Client: Which surface of the target does this antibody Fv cover?

Consultant: It lies across several strands and adjoining loops of deoxyuridine 5'-triphosphate nucleotidohydrolase from Geobacter metallireducens, where hydrophobic patches sit among charged side chains. The structures and binding effects are all computed estimates, and only experiments could confirm them.

Client: Here is the target: MERCVVKVRRVRGGDQNLPCYMTVHAAGMDLCADLVDDLVLNPGERKLVPTGLAIALPDGFEAQIRPRSGLALKHGIALVNSPGTIDPDYRGEIGVILINHGSEPFVVRRGERIAQMVFAPFARAELVEVDELDETARGEGGFGHTGR

And the starting antibody: VH: EVQLVESGGGLVQPGGSLRLSCAASGFTFSDYDMNWVRQAPGKGLEWVGEIYSDLMGGTTHYAESVKGRFTISRDDSKNSLYLQMNSLKTEDTAVYYCARSKLKLNGIVFYTDGLDPWGQGTTVTVSS VL: DIVMTQTPLSLSVTPGQPASISCKSSQSLVISKGKSALNWVLQKPGQSPQRLIYESSNRDSGVPDRFSGSGSGTDFTLKISRVEAEDVGVYYCMQSLFLPTFGQGTKLEIK

Predicted structure:
Amino acid sequence: MERCVVKVRRVRGGDQNLPCYMTVHAAGMDLCADLVDDLVLNPGERKLVPTGLAIALPDGFEAQIRPRSGLALKHGIALVNSPGTIDPDYRGEIGVILINHGSEPFVVRRGERIAQMVFAPFARAELVEVDELDETARGEGGFGHTGR
Amino acid sequence: EVQLVESGGGLVQPGGSLRLSCAASGFTFSDYDMNWVRQAPGKGLEWVGEIYSDLMGGTTHYAESVKGRFTISRDDSKNSLYLQMNSLKTEDTAVYYCARSKLKLNGIVFYTDGLDPWGQGTTVTVSS
Amino acid sequence: DIVMTQTPLSLSVTPGQPASISCKSSQSLVISKGKSALNWVLQKPGQSPQRLIYESSNRDSGVPDRFSGSGSGTDFTLKISRVEAEDVGVYYCMQSLFLPTFGQGTKLEIK
């Protein structure tokens, strides 16, 4: 796995633990809610939940914010603004919009793990318009297509 | 016409309390975030705190100089913003402005769309 | 906190001449390509503050086109192409990326 140094800032200060990988092979880190008071999501409601964090990525890397499967399965909580992409030059606070698709109110507490952040290298594409796309190995159709 | 009008300022002794109000009109108050900013006599502007709209969680934040002593609240049915000031100090003497803002999203990151408009201000004097 | 530093703190200008005010932030204010969370606010004598520029370079409605904002990241400039008597007051830069903070202010006077 490629490693990169990501600068992180607590936008309002505080002493909450920074995100970390939960296991050696985990692809993402958990993001936690940075709230003063509990935030209630009634069925069908959506609200912004700030993380209190901003990051600075090195050139060539992005961050994506993804749902946590546990919240989805157990409580019907989804992210409205996922996957969210953070480019290297963005400095704003990371905030997730949670929506409650469940049938019961859900309470978001300070420090609740609300999303997952994944880091990856990315490529800048150069598009070249063509009239036809090249034939793939599958397009050769087995033995009878070897000269095509 | 968008307007913000502060009221409730006055003279108070150190250690006292005062409650400021800001009446909003000309826009959908519940869609916006609100701020308090103060200006001590002969000094620059100092942000005091904010309260988000309900969609943005209704969250409050405060400058360190007032944290624990000041409380911001809002009543969307009355288009009103409030500042409860407790344990007042002489350093809290200032003109207090309310100002409107709006959180904007750029995908998964957010920031504040500056402070606009501002009210006319209400003066708080803390002296013995 | 993000520290905002203005220069100069005081400026005396002959009417009709240009003026320029610098604002530096202690960290990047970028929010998207070509946009930063940097605002310019004017407080005329005896009046409440009014926003002039938002997102580093966007003029508010009703602000004369002699005012222009430029810069990105950490270095920002407010320019007045031709100063008029009505432009006197104190100019503040303000970041709104996080908890808002203001520069010290630049007092503009007519000489």
């Amino acid at each position: 796995m490629e490693r990169c140094v990501v600068k992180v800032r607590r936008v309002r200060g505080g002493d909450q633990n920074l995100p970390c990988y939960m296991t050696v092979h985990a692809a993402g880190m958990d993001l936690c809610a940075d709230l003063v008071d509990d935030l209630v999501l009634n069925p069908g409601e959506r609200k912004l939940v700030p993380t209190g964090l901003a990051i600075a990525l090195p050139d060539g890397f992005e961050a994506q914010i993804r749902p946590r499967s546990g919240l989805a399965l157990k409580h019907g909580i989804a992210l409205v603004n996922s996957p969210g992409t953070i480019d290297p030059d963005y400095r704003g606070e990371i905030g997730v919009i949670l929506i409650n698709h469940g049938s019961e109110p859900f309470v978001v507490r300070r420090g609740e793990r609300i999303a997952q952040m994944v880091f990856a290298p990315f490529a800048r594409a150069e598009l070249v318009e063509v009239d036809e796309l090249d034939e793939t190995a599958r397009g050769e159709g087995g033995f009878g297509h070897t000269g095509r | 016409e968008v307007q913000l009008v502060e009221s409730g300022g006055g003279l108070v002794q150190p250690g006292g309390s005062l409650r400021l109000s800001c009446a909003a009109s000309g826009f959908t108050f519940s869609d916006y975030d609100m701020n308090w900013v103060r200006q001590a006599p002969g000094k620059g502007l100092e942000w005091v705190g904010e309260i988000y709209s309900d969609l943005m969680g209704g969250t409050t934040h405060y400058a360190e100089s007032v944290k624990g002593r000041f409380t911001i609240s809002r009543d969307d049915s009355k288009n009103s913003l409030y500042l409860q000031m407790n344990s007042l100090k002489t350093e809290d003497t200032a003109v207090y402005y309310c100002a409107r803002s709006k959180l904007k999203l750029n995908g998964i990151v957010f920031y504040t769309d500056g402070l606009d408009p501002w009210g006319q201000g209400t003066t708080v004097t803390v002296s013995s | 906190d993000i520290v905002m530093t203005q220069t100069p703190l005081s400026l005396s200008v002959t009417p009709g001449q240009p003026a320029s005010i610098s604002c530096k932030s202690s960290q990047s204010l970028v929010i998207s390509k070509g946009k930063s969370a940097l605002n310019w606010v004017l407080q005329k004598p005896g009046q409440s503050p009014q926003r002039l520029i938002y997102e580093s370079s966007n003029r508010d409605s009703g602000v004369p086109d002699r005012f222009s904002g430029s810069g990105s990241g950490t270095d920002f400039t407010l320019k007045i192409s031709r100063v008029e008597a009505e432009d006197v007051g104190v100019y503040y830069c303000m970041q709104s990326l996080f908890l808002p903070t203001f520069g010290q202010g630049t007092k503009l006077e007519i000489k």

How do they meet?

Consultant: I number each chain sequentially, with H: for heavy, L: for light and no prefix for the target. CDR-H3 forms backbone hydrogen bonds with E93 and G95, CDR-H2 lies against R46 to L48, and the light chain covers the region around R9 and R91. Each mutant is compared with the parent, the best design so far.

Client: What about H:M56F with H:F110I? Both original residues touch L48, and H:F110 also packs against P50, E93, I94 and G95.

Consultant: The pair is predicted to be tolerated, without a gain, so the parent stays. H:F56 still meets L48, while H:I110 loses P50 and I94 but keeps the backbone bond to E93. A smaller hydrophobic residue apparently suffices here.

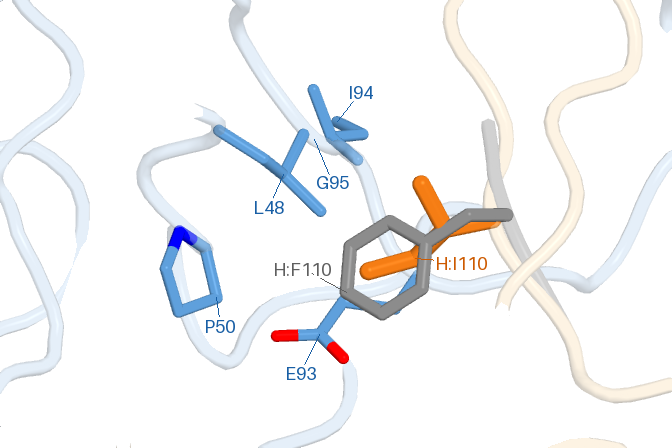
H:F110I beside L48, P50 and E93, with the old side chain gray, the new one orange and target residues blue. The close-ups each come from a single predicted structure, whose polar contacts are dashed; the text follows the consensus of the predictions, so the two can differ.

Client: And H:I108N with H:F110P? H:I108 nestles among I65, N81, G84 and I86, and both residues bond to the target's backbone.

Consultant: Predicted affinity decreases sharply, and no reliable binding arrangement emerges. Proline lacks an amide hydrogen and may break the strand pairing, though its effect is not isolated.

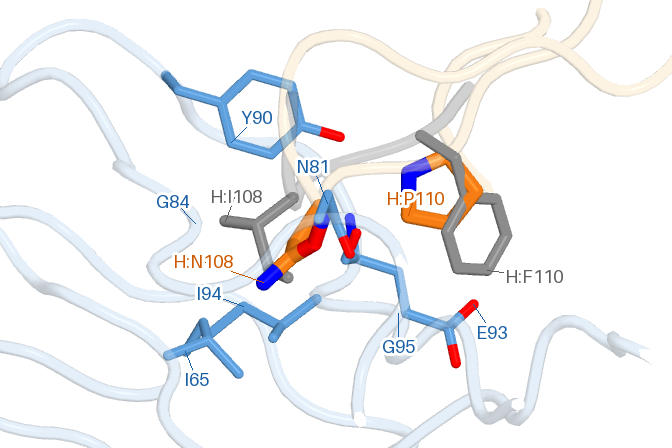
H:I108N and H:F110P with I65, N81, E93 and G95.

Client: Suppose H:I108N comes with L:S32W, where serine only grazes Y90?

Consultant: Predicted affinity hardly moves, and neither mutation is kept. H:N108 loses G84 and I86 but hydrogen-bonds to N81 and the G95 backbone, while L:W32 rests on Y90. These gains may offset the lost packing.

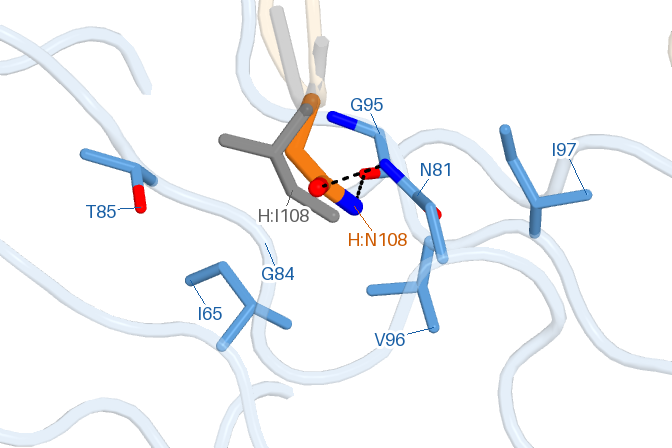
H:I108N among I65, N81 and G95.

Client: In CDR-H2, H:L55 touches R46 and H:M56 touches L48. What do H:L55F and H:M56A do?

Consultant: They are predicted to stabilize the complex, and this mutant becomes the parent. H:F55 spans R46, K47, L48 and I97, keeping its backbone bond to L48, and H:A56 still reaches L48. The ring probably helps by covering hydrophobic residues and the nonpolar stems of charged ones.

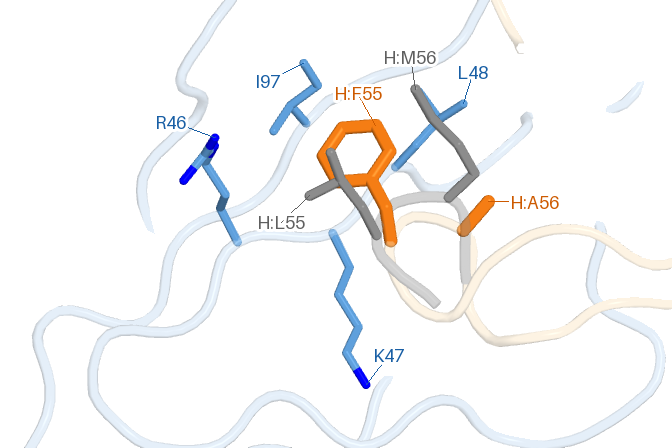
H:L55F and H:M56A beside R46, K47, L48 and I97.

Client: How about L:V30L with L:L97A? The valine contacts D89 and the leucine R91.

Consultant: Both together are predicted to be tolerated, leaving the parent unchanged. L:L30 adds Y90, whereas L:A97 has no persistent contact, so gain and loss may cancel.

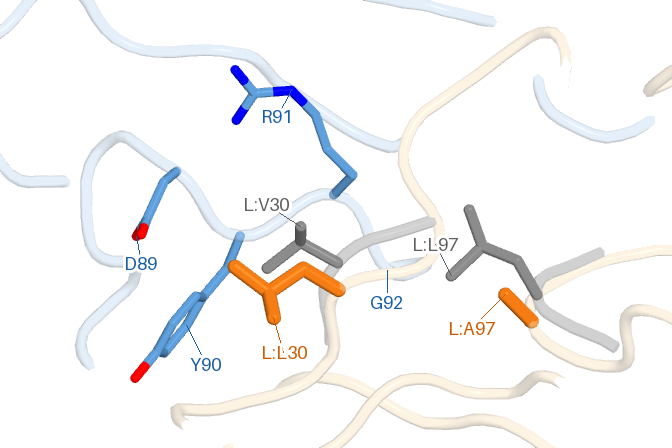
L:V30L and L:L97A near D89, Y90 and R91.

Client: H:N106 brushes Y90, and H:V109 sits against I86, G92 and E93. What happens with H:N106M and H:V109E?

Consultant: The modelled interface deteriorates. H:M106 makes no lasting contact, and H:E109 lies against I86, Y90 and E93. A carboxylate between a hydrophobic residue and another acid is plausibly unfavorable.

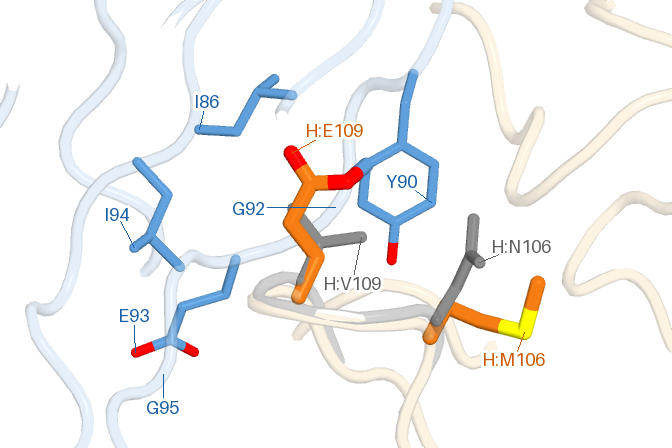
H:V109E and H:N106M with I86, Y90 and E93.

Client: What of H:F55L with H:I108F? That removes the ring lying over R46 and I97, and puts one beside I65 and V96.

Consultant: This is predicted to be damaging. H:L55 retains only its backbone bond, and H:F108 gains S82 but loses V96. Reduced CDR-H2 packing is a likely cause, although the bulkier H:F108 could contribute.

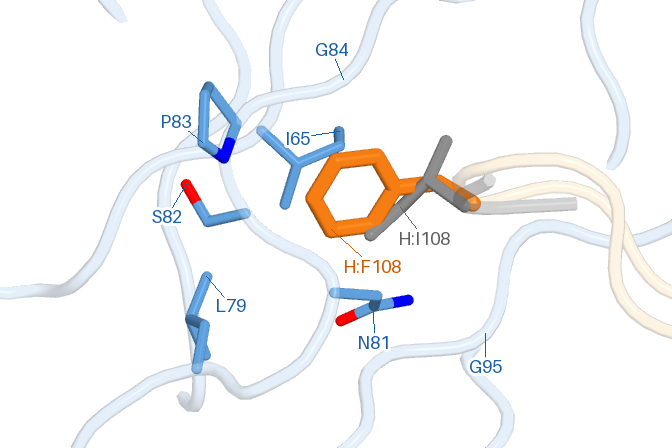
H:I108F among I65, N81, S82 and G84.

Client: And H:D33L with H:A56M? The CDR-H1 aspartate has no stable target contact, and the alanine touches L48.

Consultant: Predicted affinity increases, so both enter the parent. H:L33 also stays off the target and the restored H:M56 meets L48, while H:L103 gains L48 and H:L105 loosens from I97. These contacts do not clearly explain the gain.

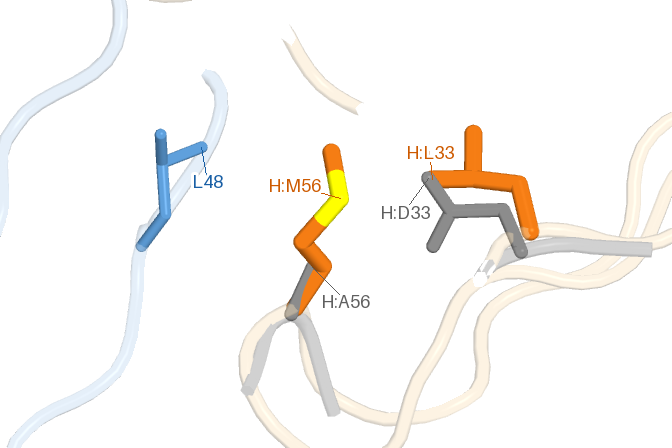
H:A56M and H:D33L shown with L48.

Client: How does H:F110H fare with L:F98L? The heavy-chain ring covers L48, P50 and E93 to G95, and the light-chain ring R9, V11, A54, G92 and E93.

Consultant: The pair is predicted to destabilize the complex greatly. H:H110 adds a hydrogen bond to the E93 backbone but gives up P50, I94 and G95. L:L98 loses R9 and A54, and H:F55 loses its hold on K47 and L48. One polar bond probably cannot repay so much packing.

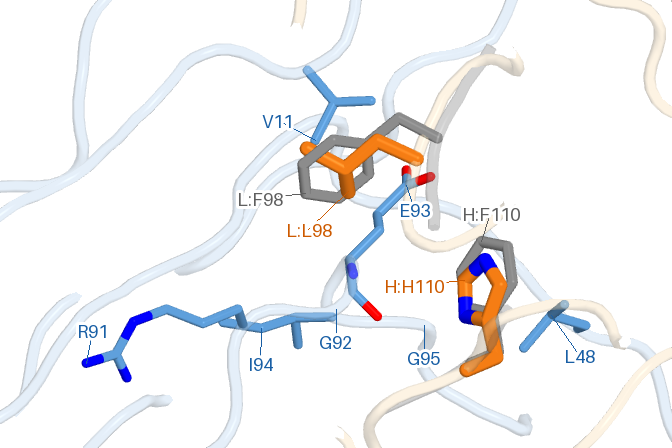
H:F110H and L:F98L with V11, L48, G92 and E93.

Client: Consider H:F55S with H:I108W. The phenylalanine covers R46 to L48 and I97, and the isoleucine fills the site between I65, I86 and V96.

Consultant: There is a large decrease in predicted affinity. H:S55 only skims its patch, while H:W108 reaches L79, S82 and T85 and bonds to the G84 backbone. Those extra contacts may not make up for the missing H:F55 ring, or tryptophan may itself fit poorly.

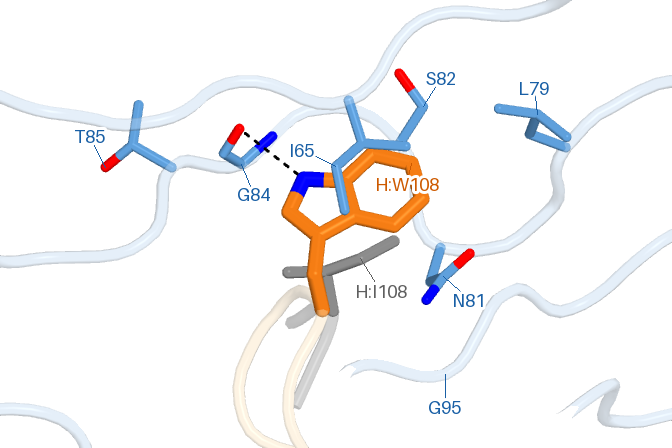
H:I108W among I65, L79, G84 and T85.

Client: What about H:L105N with H:F110N? The leucine lightly touches L48, N81 and I97, and the phenylalanine lies over L48, P50 and I94.

Consultant: They are predicted to be severely damaging. The antibody has no dependable placement, so new contacts cannot be described. I suspect that small polar amides are poor partners for this hydrophobic surface.

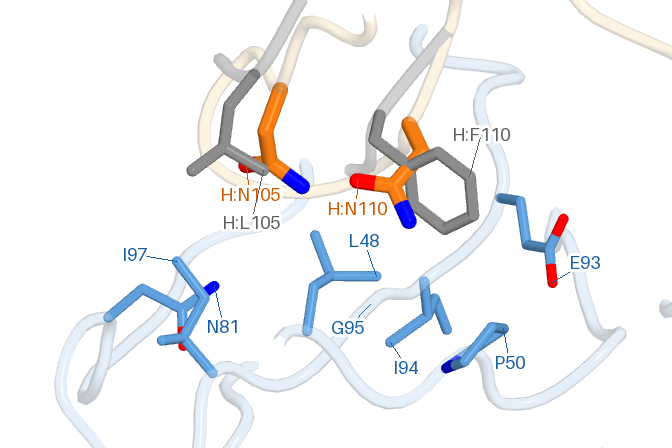
H:F110N and H:L105N overlaid on the parent's pose, near L48, P50, I94 and I97.

Client: And if that leucine changes through H:L105F, while H:V109G removes the side chain facing I86, G92 and E93?

Consultant: The modelled interface deteriorates markedly. H:F105 packs against L48, N81, G95 and I97, but H:G109 makes only glancing contact. Glycine likely costs packing and loosens the backbone between the two strand-pairing residues, though the added ring could share the blame.

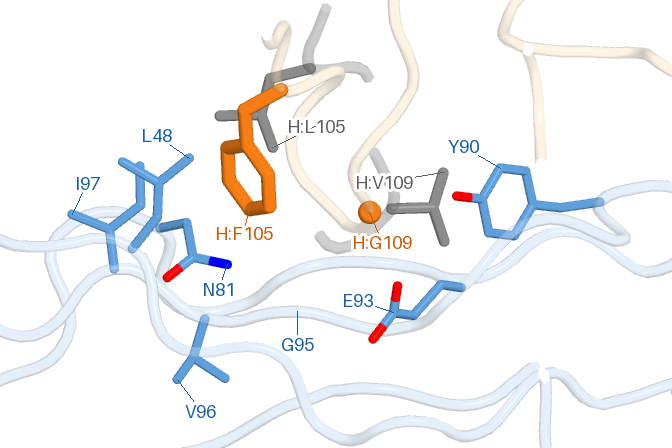
H:V109G and H:L105F with L48, N81, E93 and I97.

Client: H:G107 forms a backbone hydrogen bond with N81. What comes of H:G107T plus H:F110H, at the ring covering L48 and P50?

Consultant: Predicted affinity decreases steeply. H:T107 bonds to the T85 backbone instead of N81, and H:H110 again loses P50, I94 and G95. Both histidine mutants suggest that polarity suits this position poorly, though neither isolates it.

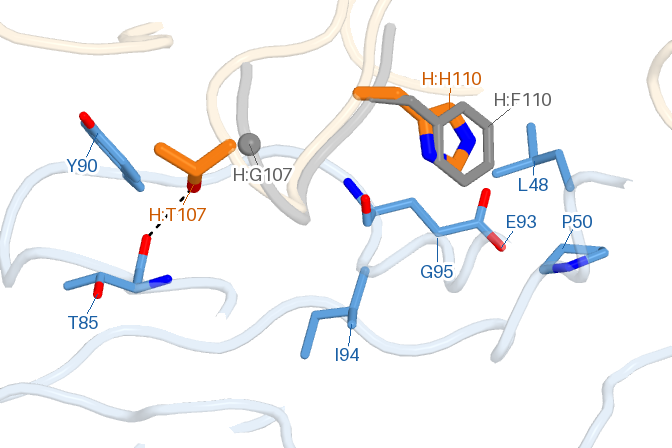
H:F110H and H:G107T near L48, P50, T85 and E93.

Client: What about H:F55Y with H:I108N, changing the ring over R46 and I97 and the isoleucine against I65 and I86?

Consultant: That combination is predicted to destabilize the complex. H:Y55 keeps just its backbone bond. H:N108 again bonds to N81 and G95 but packs only against I65. Since asparagine is tolerated alongside L:S32W, the tyrosine may be responsible, or the tryptophan may supply compensation that is missing here.

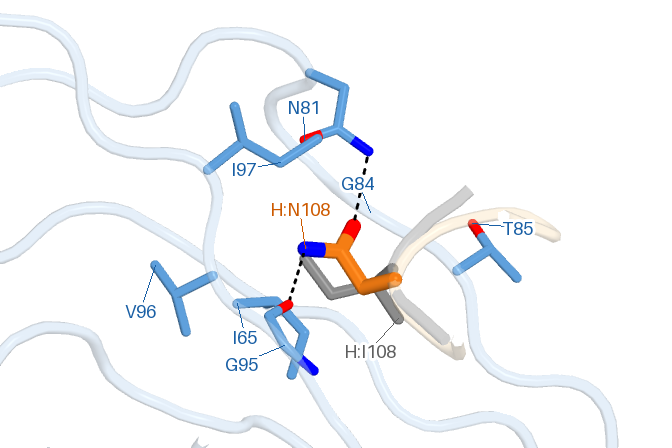
H:I108N beside I65, N81, G95 and V96.

Client: And L:I31V with L:F98Y? The isoleucine grazes Y90, and the phenylalanine contacts R9, V11, A54, G92 and E93.

Consultant: This mutant is predicted to be advantageous, and both mutations are kept. L:V31 still only grazes Y90. L:Y98 retains R9, V11 and A54, and trades packing against G92 and E93 for a hydrogen bond to the R91 backbone. An aromatic ring with a polar anchor is the likelier explanation, but the two mutations are not separated.

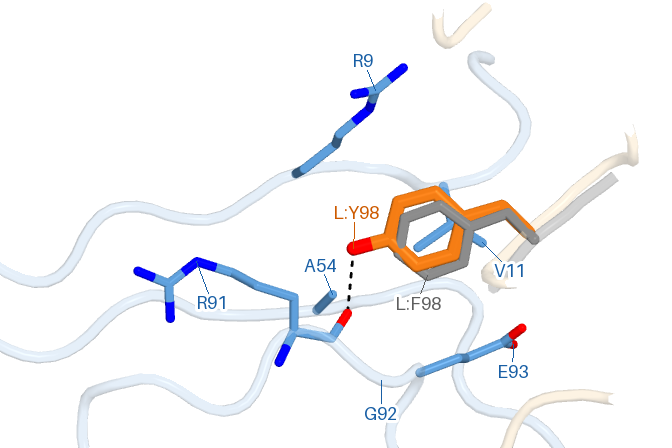
L:F98Y among R9, V11, A54 and R91.

Client: Which design comes out best overall?

Consultant: That one, which differs from the start by H:D33L, H:L55F, L:I31V and L:F98Y. Its predicted affinity is far higher than the starting antibody's, and its interface is modelled with confidence. Its sequence is: VH: EVQLVESGGGLVQPGGSLRLSCAASGFTFSDYLMNWVRQAPGKGLEWVGEIYSDFMGGTTHYAESVKGRFTISRDDSKNSLYLQMNSLKTEDTAVYYCARSKLKLNGIVFYTDGLDPWGQGTTVTVSS VL: DIVMTQTPLSLSVTPGQPASISCKSSQSLVVSKGKSALNWVLQKPGQSPQRLIYESSNRDSGVPDRFSGSGSGTDFTLKISRVEAEDVGVYYCMQSLYLPTFGQGTKLEIK

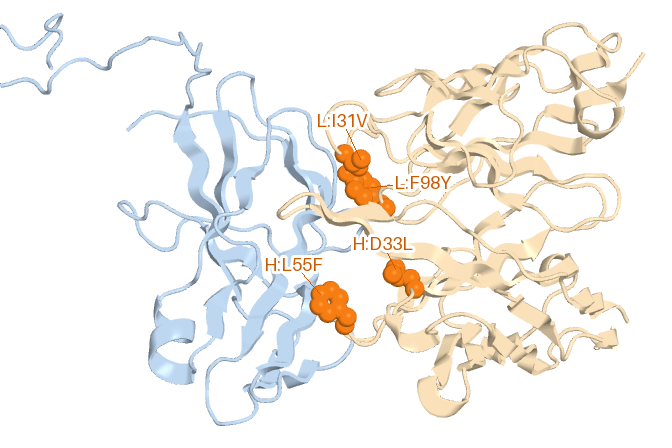
The whole final complex, with the target pale blue, the binder pale orange and side chains that differ from the start as orange spheres.

Client: So what does this target want from a binder?

Consultant: The mutations come in pairs, so single-position preferences are inferences. The predictions favor a CDR-H3 that pairs its backbone with E93 and G95 and presents hydrophobic side chains: medium-sized H:I108 toward I65, H:V109 toward I86, and H:F110, or possibly isoleucine, over L48. On either side they favor aromatic rings, with H:F55 across R46 to L48 and L:Y98 against V11 and A54, bonded to R91. The best design also retains the salt bridge from H:D54 to K47 and hydrogen bonds from H:H61 to R12 and L:Q27 to R9.

They disfavor proline or polar residues in place of H:F110, glycine or an acid in place of H:V109, and shrinking H:F55 while enlarging H:I108. Extra contacts elsewhere seldom make up for losing that hydrophobic packing.